The target is an XRE family transcriptional regulator from Lachnospiraceae, or possibly one domain of it. The site combines a helix near its N-terminus with the loop before that helix and a loop much farther along the chain.

Target sequence: MVGKMPEFKDMLKYFRIKEGLSQSELAEKLGMSASRISMYEVGKREPDFESEEKIADFFNTDLNTLRGRDVETNSNKISDPDIRRIQRAREKMSEQEKSKMMKILEASFDDYFGDDFIDEDND

Starting nanobody, numbered sequentially along the chain: QVQLVESGGGLVQAGDSLRLSCAASGRTLFIATMAWFRQAPGKEREFVAAINLLQGSTYYADSVRGRFTISKDNAKNTVNLRMNSLKSEDTAIYYCAAGFILDVGLFSDEESYSYWGQGTQVTVSS

In silico complex, binder last:
């Protein structure tokens, strides 16, 4: 068996303890009841999307991290159907076709494109 | 991915002291506990000591309590095991382990740890 992976309940407890907060203190800061925070941490209650976003914002983290997912975060923008279609098309393309696609996009929408690969190297 | 690198192993005489270090690198956000396990020839790997990286609390196997001290160095992302009053029974390969473990009851549970070092040999001669 692989090692145990964290879930939302575990990540909530992790971030709360890292910030030095009791469940009551976190609840007060989030505008939630202490009982609700306690139930999240034992796994008896799941947050809705709005609550989950509020928690992620409070801890200055993203939803994937809060859900215990060790993947590159792809904001909610990746759920856009048009972006998914483009990604699937690119998966079928050669490197030459990918480059041609970007050249067309940059020529047509130049105000919106920067140098994406420099940002990856600078991080 | 998290990489763990142990150092400090070696050959010592009974009664001597030795200090092991384990350096963690990579995506350490998903590490809340680090531990030492050991495996003597022909035996199963056994728990030695663990430390919670968030609170600093420690936990020891009965066989090493009072002789071994686990500690952390937050500035270097390292965990140390100071082993005093070494006995021949302490001869083993010592493994550093790390995992996202918040429950002290799981600190001795080998299967709860997601990341393991390659191990460092400690040999105690009489």
């Amino acid at each position: 068996m692989v090692g145990k992976m964290p879930e939302f309940k575990d990540m909530l407890k992790y971030f709360r303890i890292k910030e030095g907060l009791s469940q009551s203190e976190l609840a007060e800061k989030l505008g939630m009841s202490a009982s609700r925070i306690s139930m999240y941490e034992v796994g008896k209650r799941e947050p809705d999307f709005e609550s989950e976003e509020k928690i992620a914002d409070f801890f200055n983290t993203d939803l994937n991290t809060l859900r215990g997912r060790d993947v590159e975060t792809n904001s909610n923008k990746i759920s856009d159907p048009d972006i998914r279609r483009i990604q699937r098309a690119r998966e079928k393309m050669s490197e030459q076709e990918k480059s041609k696609m970007m050249k067309i996009l940059e020529a047509s929408f130049d105000d919106y494109f920067g140098d994406d690969f420099i940002d990856e190297d600078n991080d | 991915q998290v990489q763990l690198v142990e150092s400090g192993g070696g050959l010592v005489q009974a009664g001597d002291s030795l200090r092991l270090s384990c350096a963690a690198s990579g995506r350490t956000l998903f590490i809340a506990t680090m531990a030492w396990f050991r495996q003597a020839p022909g035996k199963e790997r056994e728990f030695v000591a663990a430390i919670n990286l968030l609170q600093g609390s420690t936990y020891y196997a009965d066989s090493v309590r009072g002789r071994f001290t686990i500690s952390k160095d937050n500035a270097k992302n390292t965990v140390n095991l100071r082993m005093n009053s070494l006995k021949s029974e302490d001869t083993a390969i010592y493994y550093c382990a790390a995992g996202f473990i918040l429950d002290v009851g799981l600190f001795s549970d080998e299967e709860s740890y997601s990341y393991w070092g390659q191990g460092t040999q400690v040999t105690v001669s009489s």

The starting design is the first baseline. Its Leu29, Ala32, Leu54 and Phe100 gather around target Tyr14, its Phe30 lies against target Pro6 and Met11, and its Arg27 forms a salt bridge with target Asp70. All structures and outcomes here are computed rather than measured, so real binding may differ.

The predicted binding call for Phe30→Asn in CDR1 is a loss. The baseline ring rests on target Pro6, Met11, Gly68 and Asp70, and a small polar amide probably covers that patch poorly. The variant cannot be placed reliably, so its contacts are unknown.

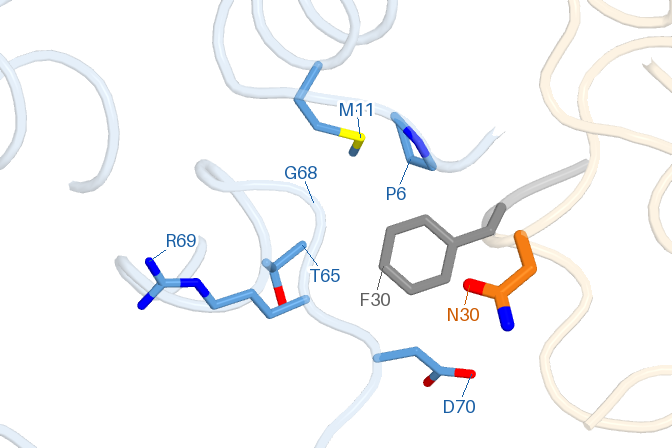
Phe30→Asn overlaid on the baseline pose, with the old side chain gray, the new one orange and target residues, including Pro6, Met11 and Asp70, blue. Dashes in these pictures mark polar contacts in a single prediction; the text follows the consensus of the predictions, so the two can differ.

Next up are Phe100→Ile, Ser112→Asp and Tyr113→Thr, together in CDR3. Predicted call: reduced binding. Of the original residues, only Phe100 has steady contacts, with target Pro6, Asp10, Met11 and Tyr14. Its replacement may be the cause, but the mutations are not separated and the variant's placement is uncertain.

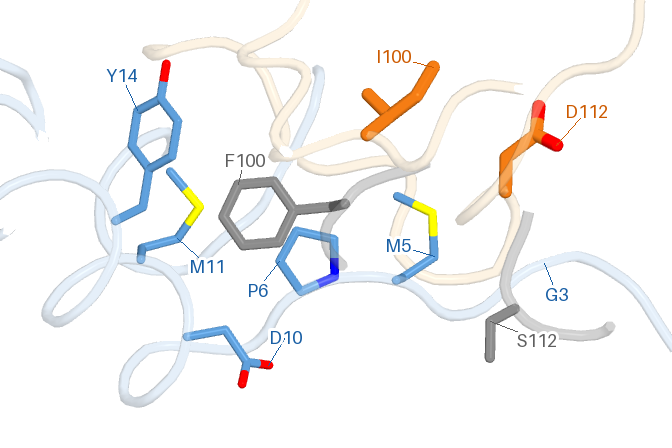
Phe100→Ile and Ser112→Asp on the baseline pose, near target Gly3, Pro6, Met11 and Tyr14.

Leu102→Pro modifies CDR3, and predicted affinity falls. The leucine lies against target Lys13. Proline shortens that reach and restricts the backbone, either of which could matter, though there is no dependable pose to check.

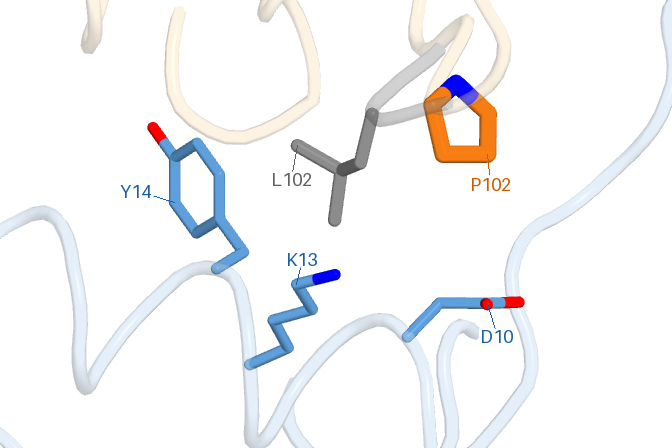
Leu102→Pro beside target Asp10, Lys13 and Tyr14.

For Phe100→Ser, Glu111→Ser and Ser114→Asn, the computed call is a loss. In the baseline, Glu111 only grazes target Val2 and Ser114 has no stable partner. Taking the Phe100 ring away from target Pro6, Met11 and Tyr14 could be costly, but this variant has no trustworthy pose and does not isolate that change.

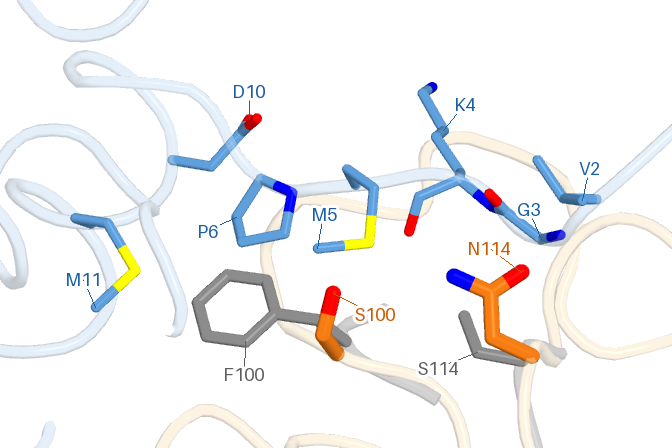
Phe100→Ser and Ser114→Asn on the baseline pose, near target Gly3, Pro6 and Met11.

Looking at Leu102→Thr, the prediction is weaker binding. Again no clear pose emerges. Since threonine and proline both fare worse, the shared problem may be losing leucine's particular length and shape, which suit the aliphatic stem of target Lys13.

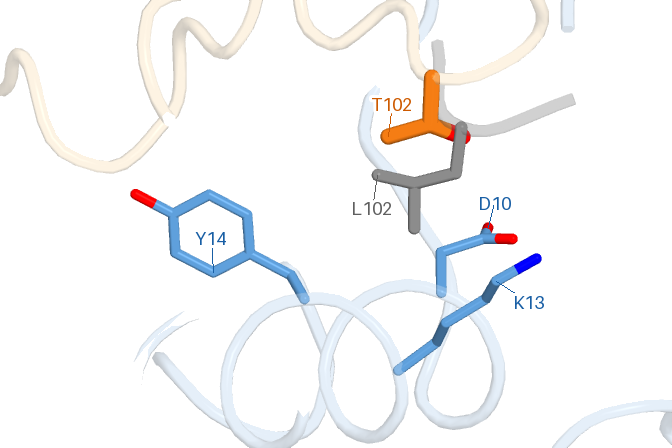
Leu102→Thr beside target Asp10, Lys13 and Tyr14.

With Gln55→Glu in CDR2 and Val104→Ile in CDR3, modelled affinity holds about steady. Glu55 gives up the glutamine's contact with target Ile17, and position 104 has no lasting contact with either side chain. That Ile17 contact appears to contribute little. The baseline is unchanged.

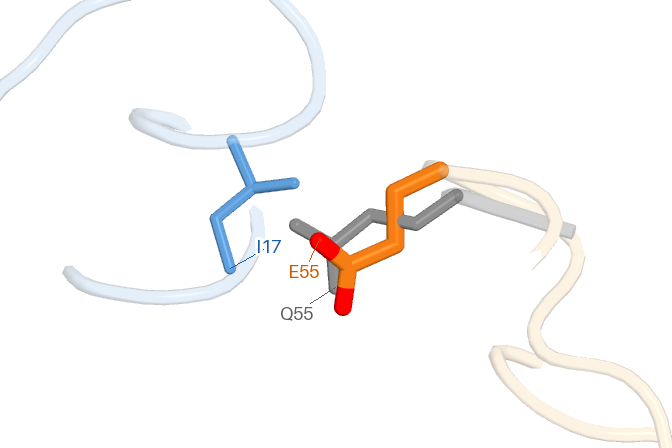
Gln55→Glu next to target Ile17.

The predicted call for Phe100→His is a loss. Histidine keeps a ring but is smaller and more polar, probably a poor match for the largely nonpolar surface of target Pro6, Met11 and Tyr14. Its own contacts cannot be assigned with confidence.

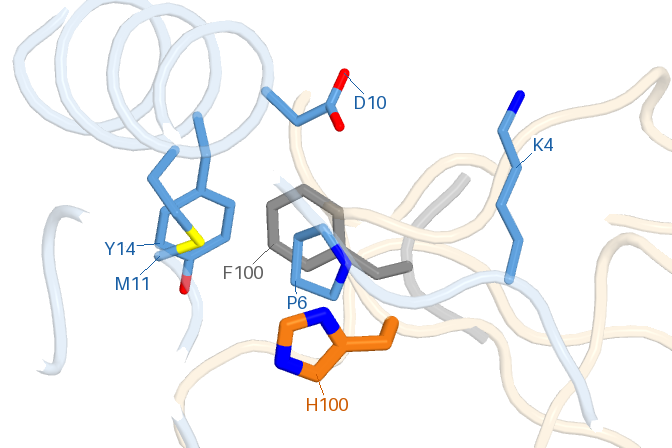
Phe100→His on the baseline pose, among target Pro6, Asp10, Met11 and Tyr14.

On to Phe30→Leu, with Leu106→Phe and Tyr113→Trp in CDR3. Predicted call: reduced binding. In the baseline, Leu106 just brushes target Lys4 and Tyr113 has no regular partner. Leucine may underfill Phe30's place against target Pro6 and Met11, or the bulkier CDR3 residues may disturb their loop. The pose is too uncertain to tell.

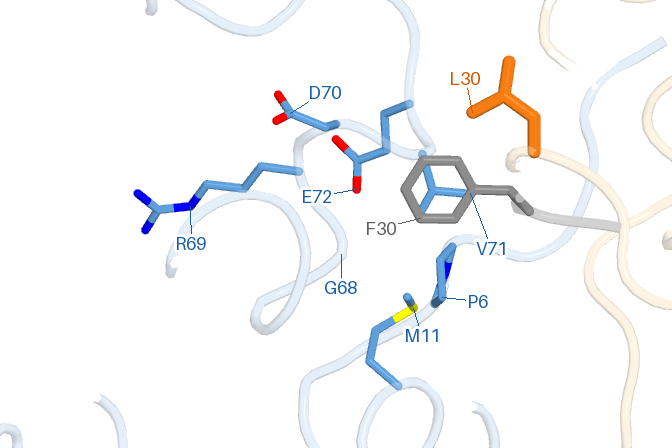
Phe30→Leu near target Pro6, Met11, Gly68 and Asp70.

Phe100→Leu alters the binder, and predicted affinity stays roughly level. Leucine retains target Pro6, Asp10 and Tyr14 but loses Met11, while binder Arg27 gains a hydrogen bond to target Thr65. Set beside histidine, this suggests that hydrophobicity matters more here than aromaticity. The starting design remains the baseline.

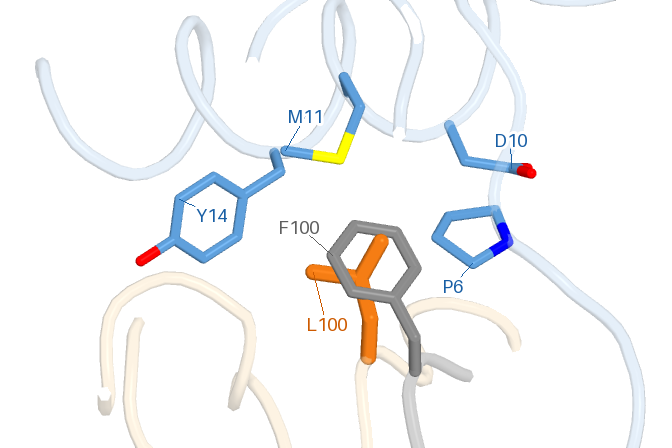
Phe100→Leu among target Pro6, Asp10, Met11 and Tyr14.

The computed binding call for Ser112→Arg with Ser114→Asn is a gain. Neither serine holds a steady contact, whereas Asn114 rests on target Gly3 and hydrogen-bonds to its backbone. Arg112 sits near the like charge of target Lys4, and binder Leu29 loses its backbone hydrogen bond to target Tyr14. A new hold on the target's N-terminal loop may outweigh those costs, though neither mutation is tested alone. Both enter the baseline.

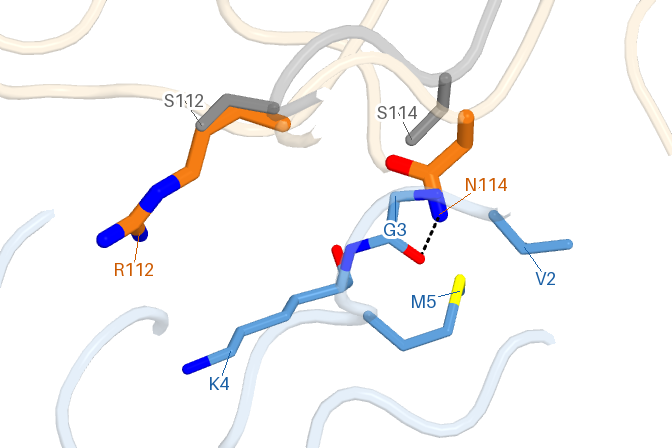
Ser114→Asn and Ser112→Arg along target Val2, Gly3, Lys4 and Met5.

Next come Arg27→Tyr and Leu29→Gln in CDR1, with Gln55→Glu. Predicted call: enhanced binding. Arg27's salt bridges with target Asp70 and Glu72 give way to a tyrosine lying along Val71, Glu72, Thr73, Asn74 and Lys77. Where Leu29 touches target Thr65, Gln29 restores the backbone hydrogen bond to Tyr14, and Glu55 keeps the contact with target Ile17.

The pose also shifts. Binder Phe30 trades target Pro6, Gly68 and Asp70 for Tyr14 and Phe15, and binder Gln1 forms a main-chain hydrogen bond with target Glu72. Broader coverage of the far loop and aromatic neighbours for Phe30 plausibly help, but the credit belongs to the set. All three mutations join the baseline.

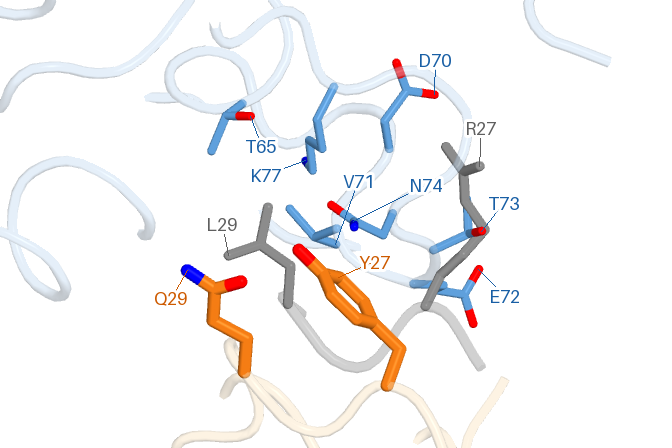
Arg27→Tyr and Leu29→Gln near target Thr65, Asp70 through Asn74, and Lys77.

With Leu54→Pro in CDR2 and Leu102→Phe in CDR3, modelled affinity falls. Pro54 keeps target Tyr14 but exchanges Ile17 for Lys18, while Phe102 keeps target Lys13 and Tyr14 and adds Asp10. Losing a hydrophobic partner could hurt, as could pressing a nonpolar ring against a carboxylate. Neither mutation is kept.

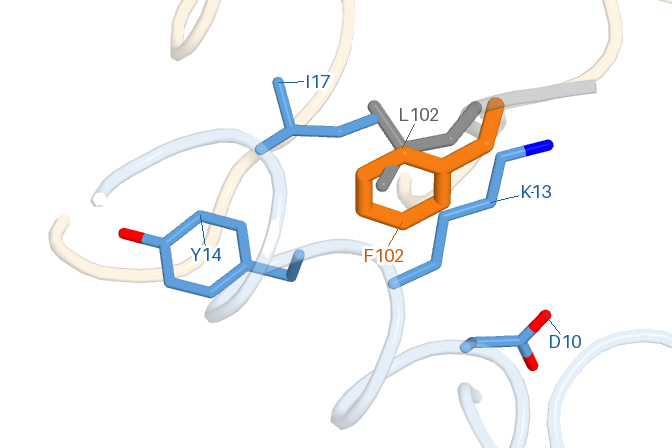
Leu102→Phe beside target Asp10, Lys13, Tyr14 and Ile17.

For Tyr27→Lys, the predicted call is a loss. Lysine still reaches target Glu72 and Thr73 but lets go of Val71, Asn74 and Lys77, and binder Asp103 loses a salt bridge with target Lys13. Despite its acidic residues, this target loop seems to prefer a broad ring to a flexible positive side chain. Tyr27 stays.

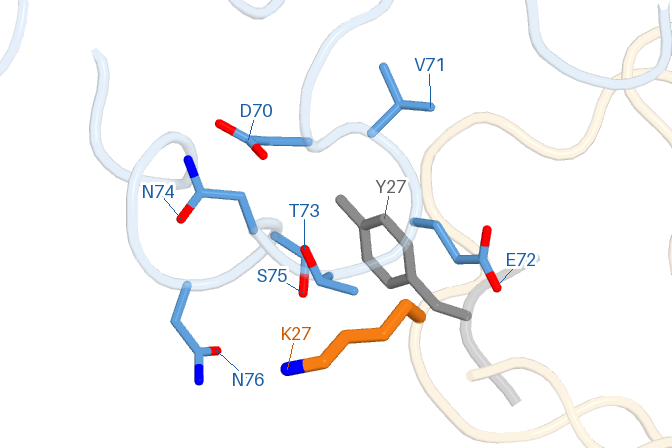
Tyr27→Lys along the target loop from Asp70 to Asn76.

Now Phe30→Arg with Phe100→Ser. Predicted call: greatly reduced binding. In this baseline, Phe30 nestles among target Met11, Tyr14, Phe15, Thr65 and Val71, and Phe100 covers target Met5, Pro6, Val71 and Glu72. Substituting a charge and a small hydroxyl probably dismantles the interface's hydrophobic core, although the variant yields no reliable pose to confirm it.

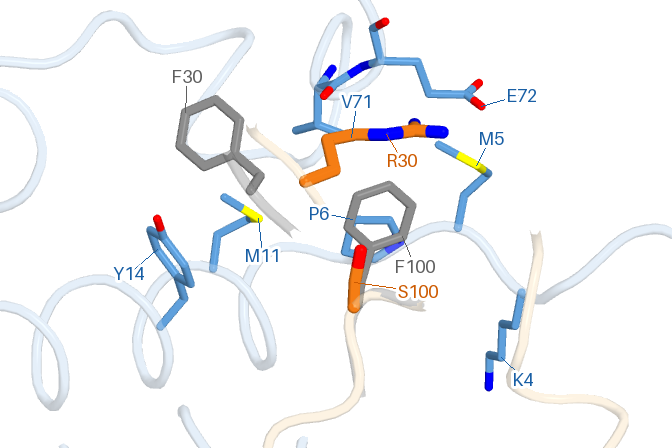
Phe30→Arg and Phe100→Ser on the baseline pose, near target Met5, Pro6, Met11, Tyr14 and Val71.

Leu106→Gly modifies CDR3, and expected affinity rises. Neither residue makes a lasting target contact, so the effect looks indirect. Binder Ile101 now touches target Lys4, and binder Asp103 gains a salt bridge with target Lys9. Arg112 swaps its close, like-charged contact with target Lys4 for a hydrogen bond between their backbones. Glycine's flexibility or lack of bulk may let the loop settle more favorably. The mutation is kept.

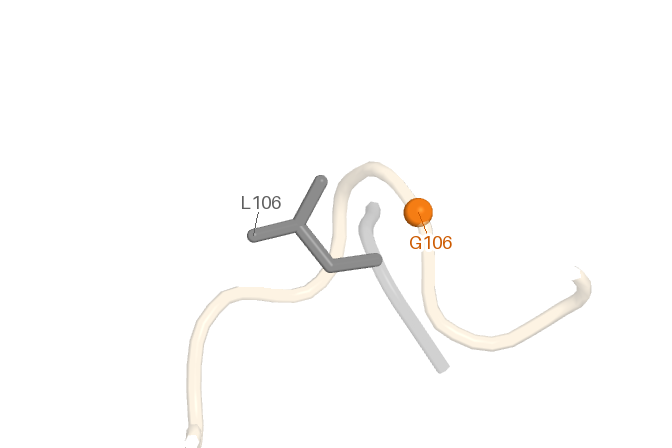
Leu106→Gly, with no target residue near enough to show.

This variant is the best overall, carrying Arg27→Tyr, Leu29→Gln, Gln55→Glu, Leu106→Gly, Ser112→Arg and Ser114→Asn. It is predicted to bind far better than the starting design, with a confidently modelled interface.

Final sequence: QVQLVESGGGLVQAGDSLRLSCAASGYTQFIATMAWFRQAPGKEREFVAAINLLEGSTYYADSVRGRFTISKDNAKNTVNLRMNSLKSEDTAIYYCAAGFILDVGGFSDEERYNYWGQGTQVTVSS

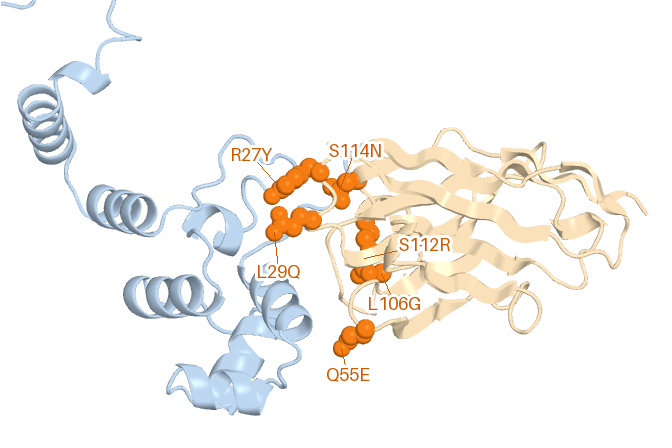
The final complex, with the target pale blue, the binder pale orange and the mutated side chains as orange spheres.

Against this target, the predictions favor a hydrophobic center: binder Phe30 against target Met11, Tyr14 and Phe15, and a large nonpolar residue at binder position 100 over target Pro6, where leucine roughly matches phenylalanine in the starting design. They favor tyrosine at binder position 27 along the target's Val71–Lys77 loop, and leucines at 54 and 102 against the helix bearing Lys13, Tyr14 and Ile17. Around that center, binder Asp103 pairs with target Lys9 and Lys13, and binder residues 111, 112 and 114 follow target Gly3 and Lys4, largely through backbone hydrogen bonds, apparently helped by glycine at 106. The predictions disfavor polar or charged replacements at 30 and 100, lysine at 27, and proline or threonine at 102.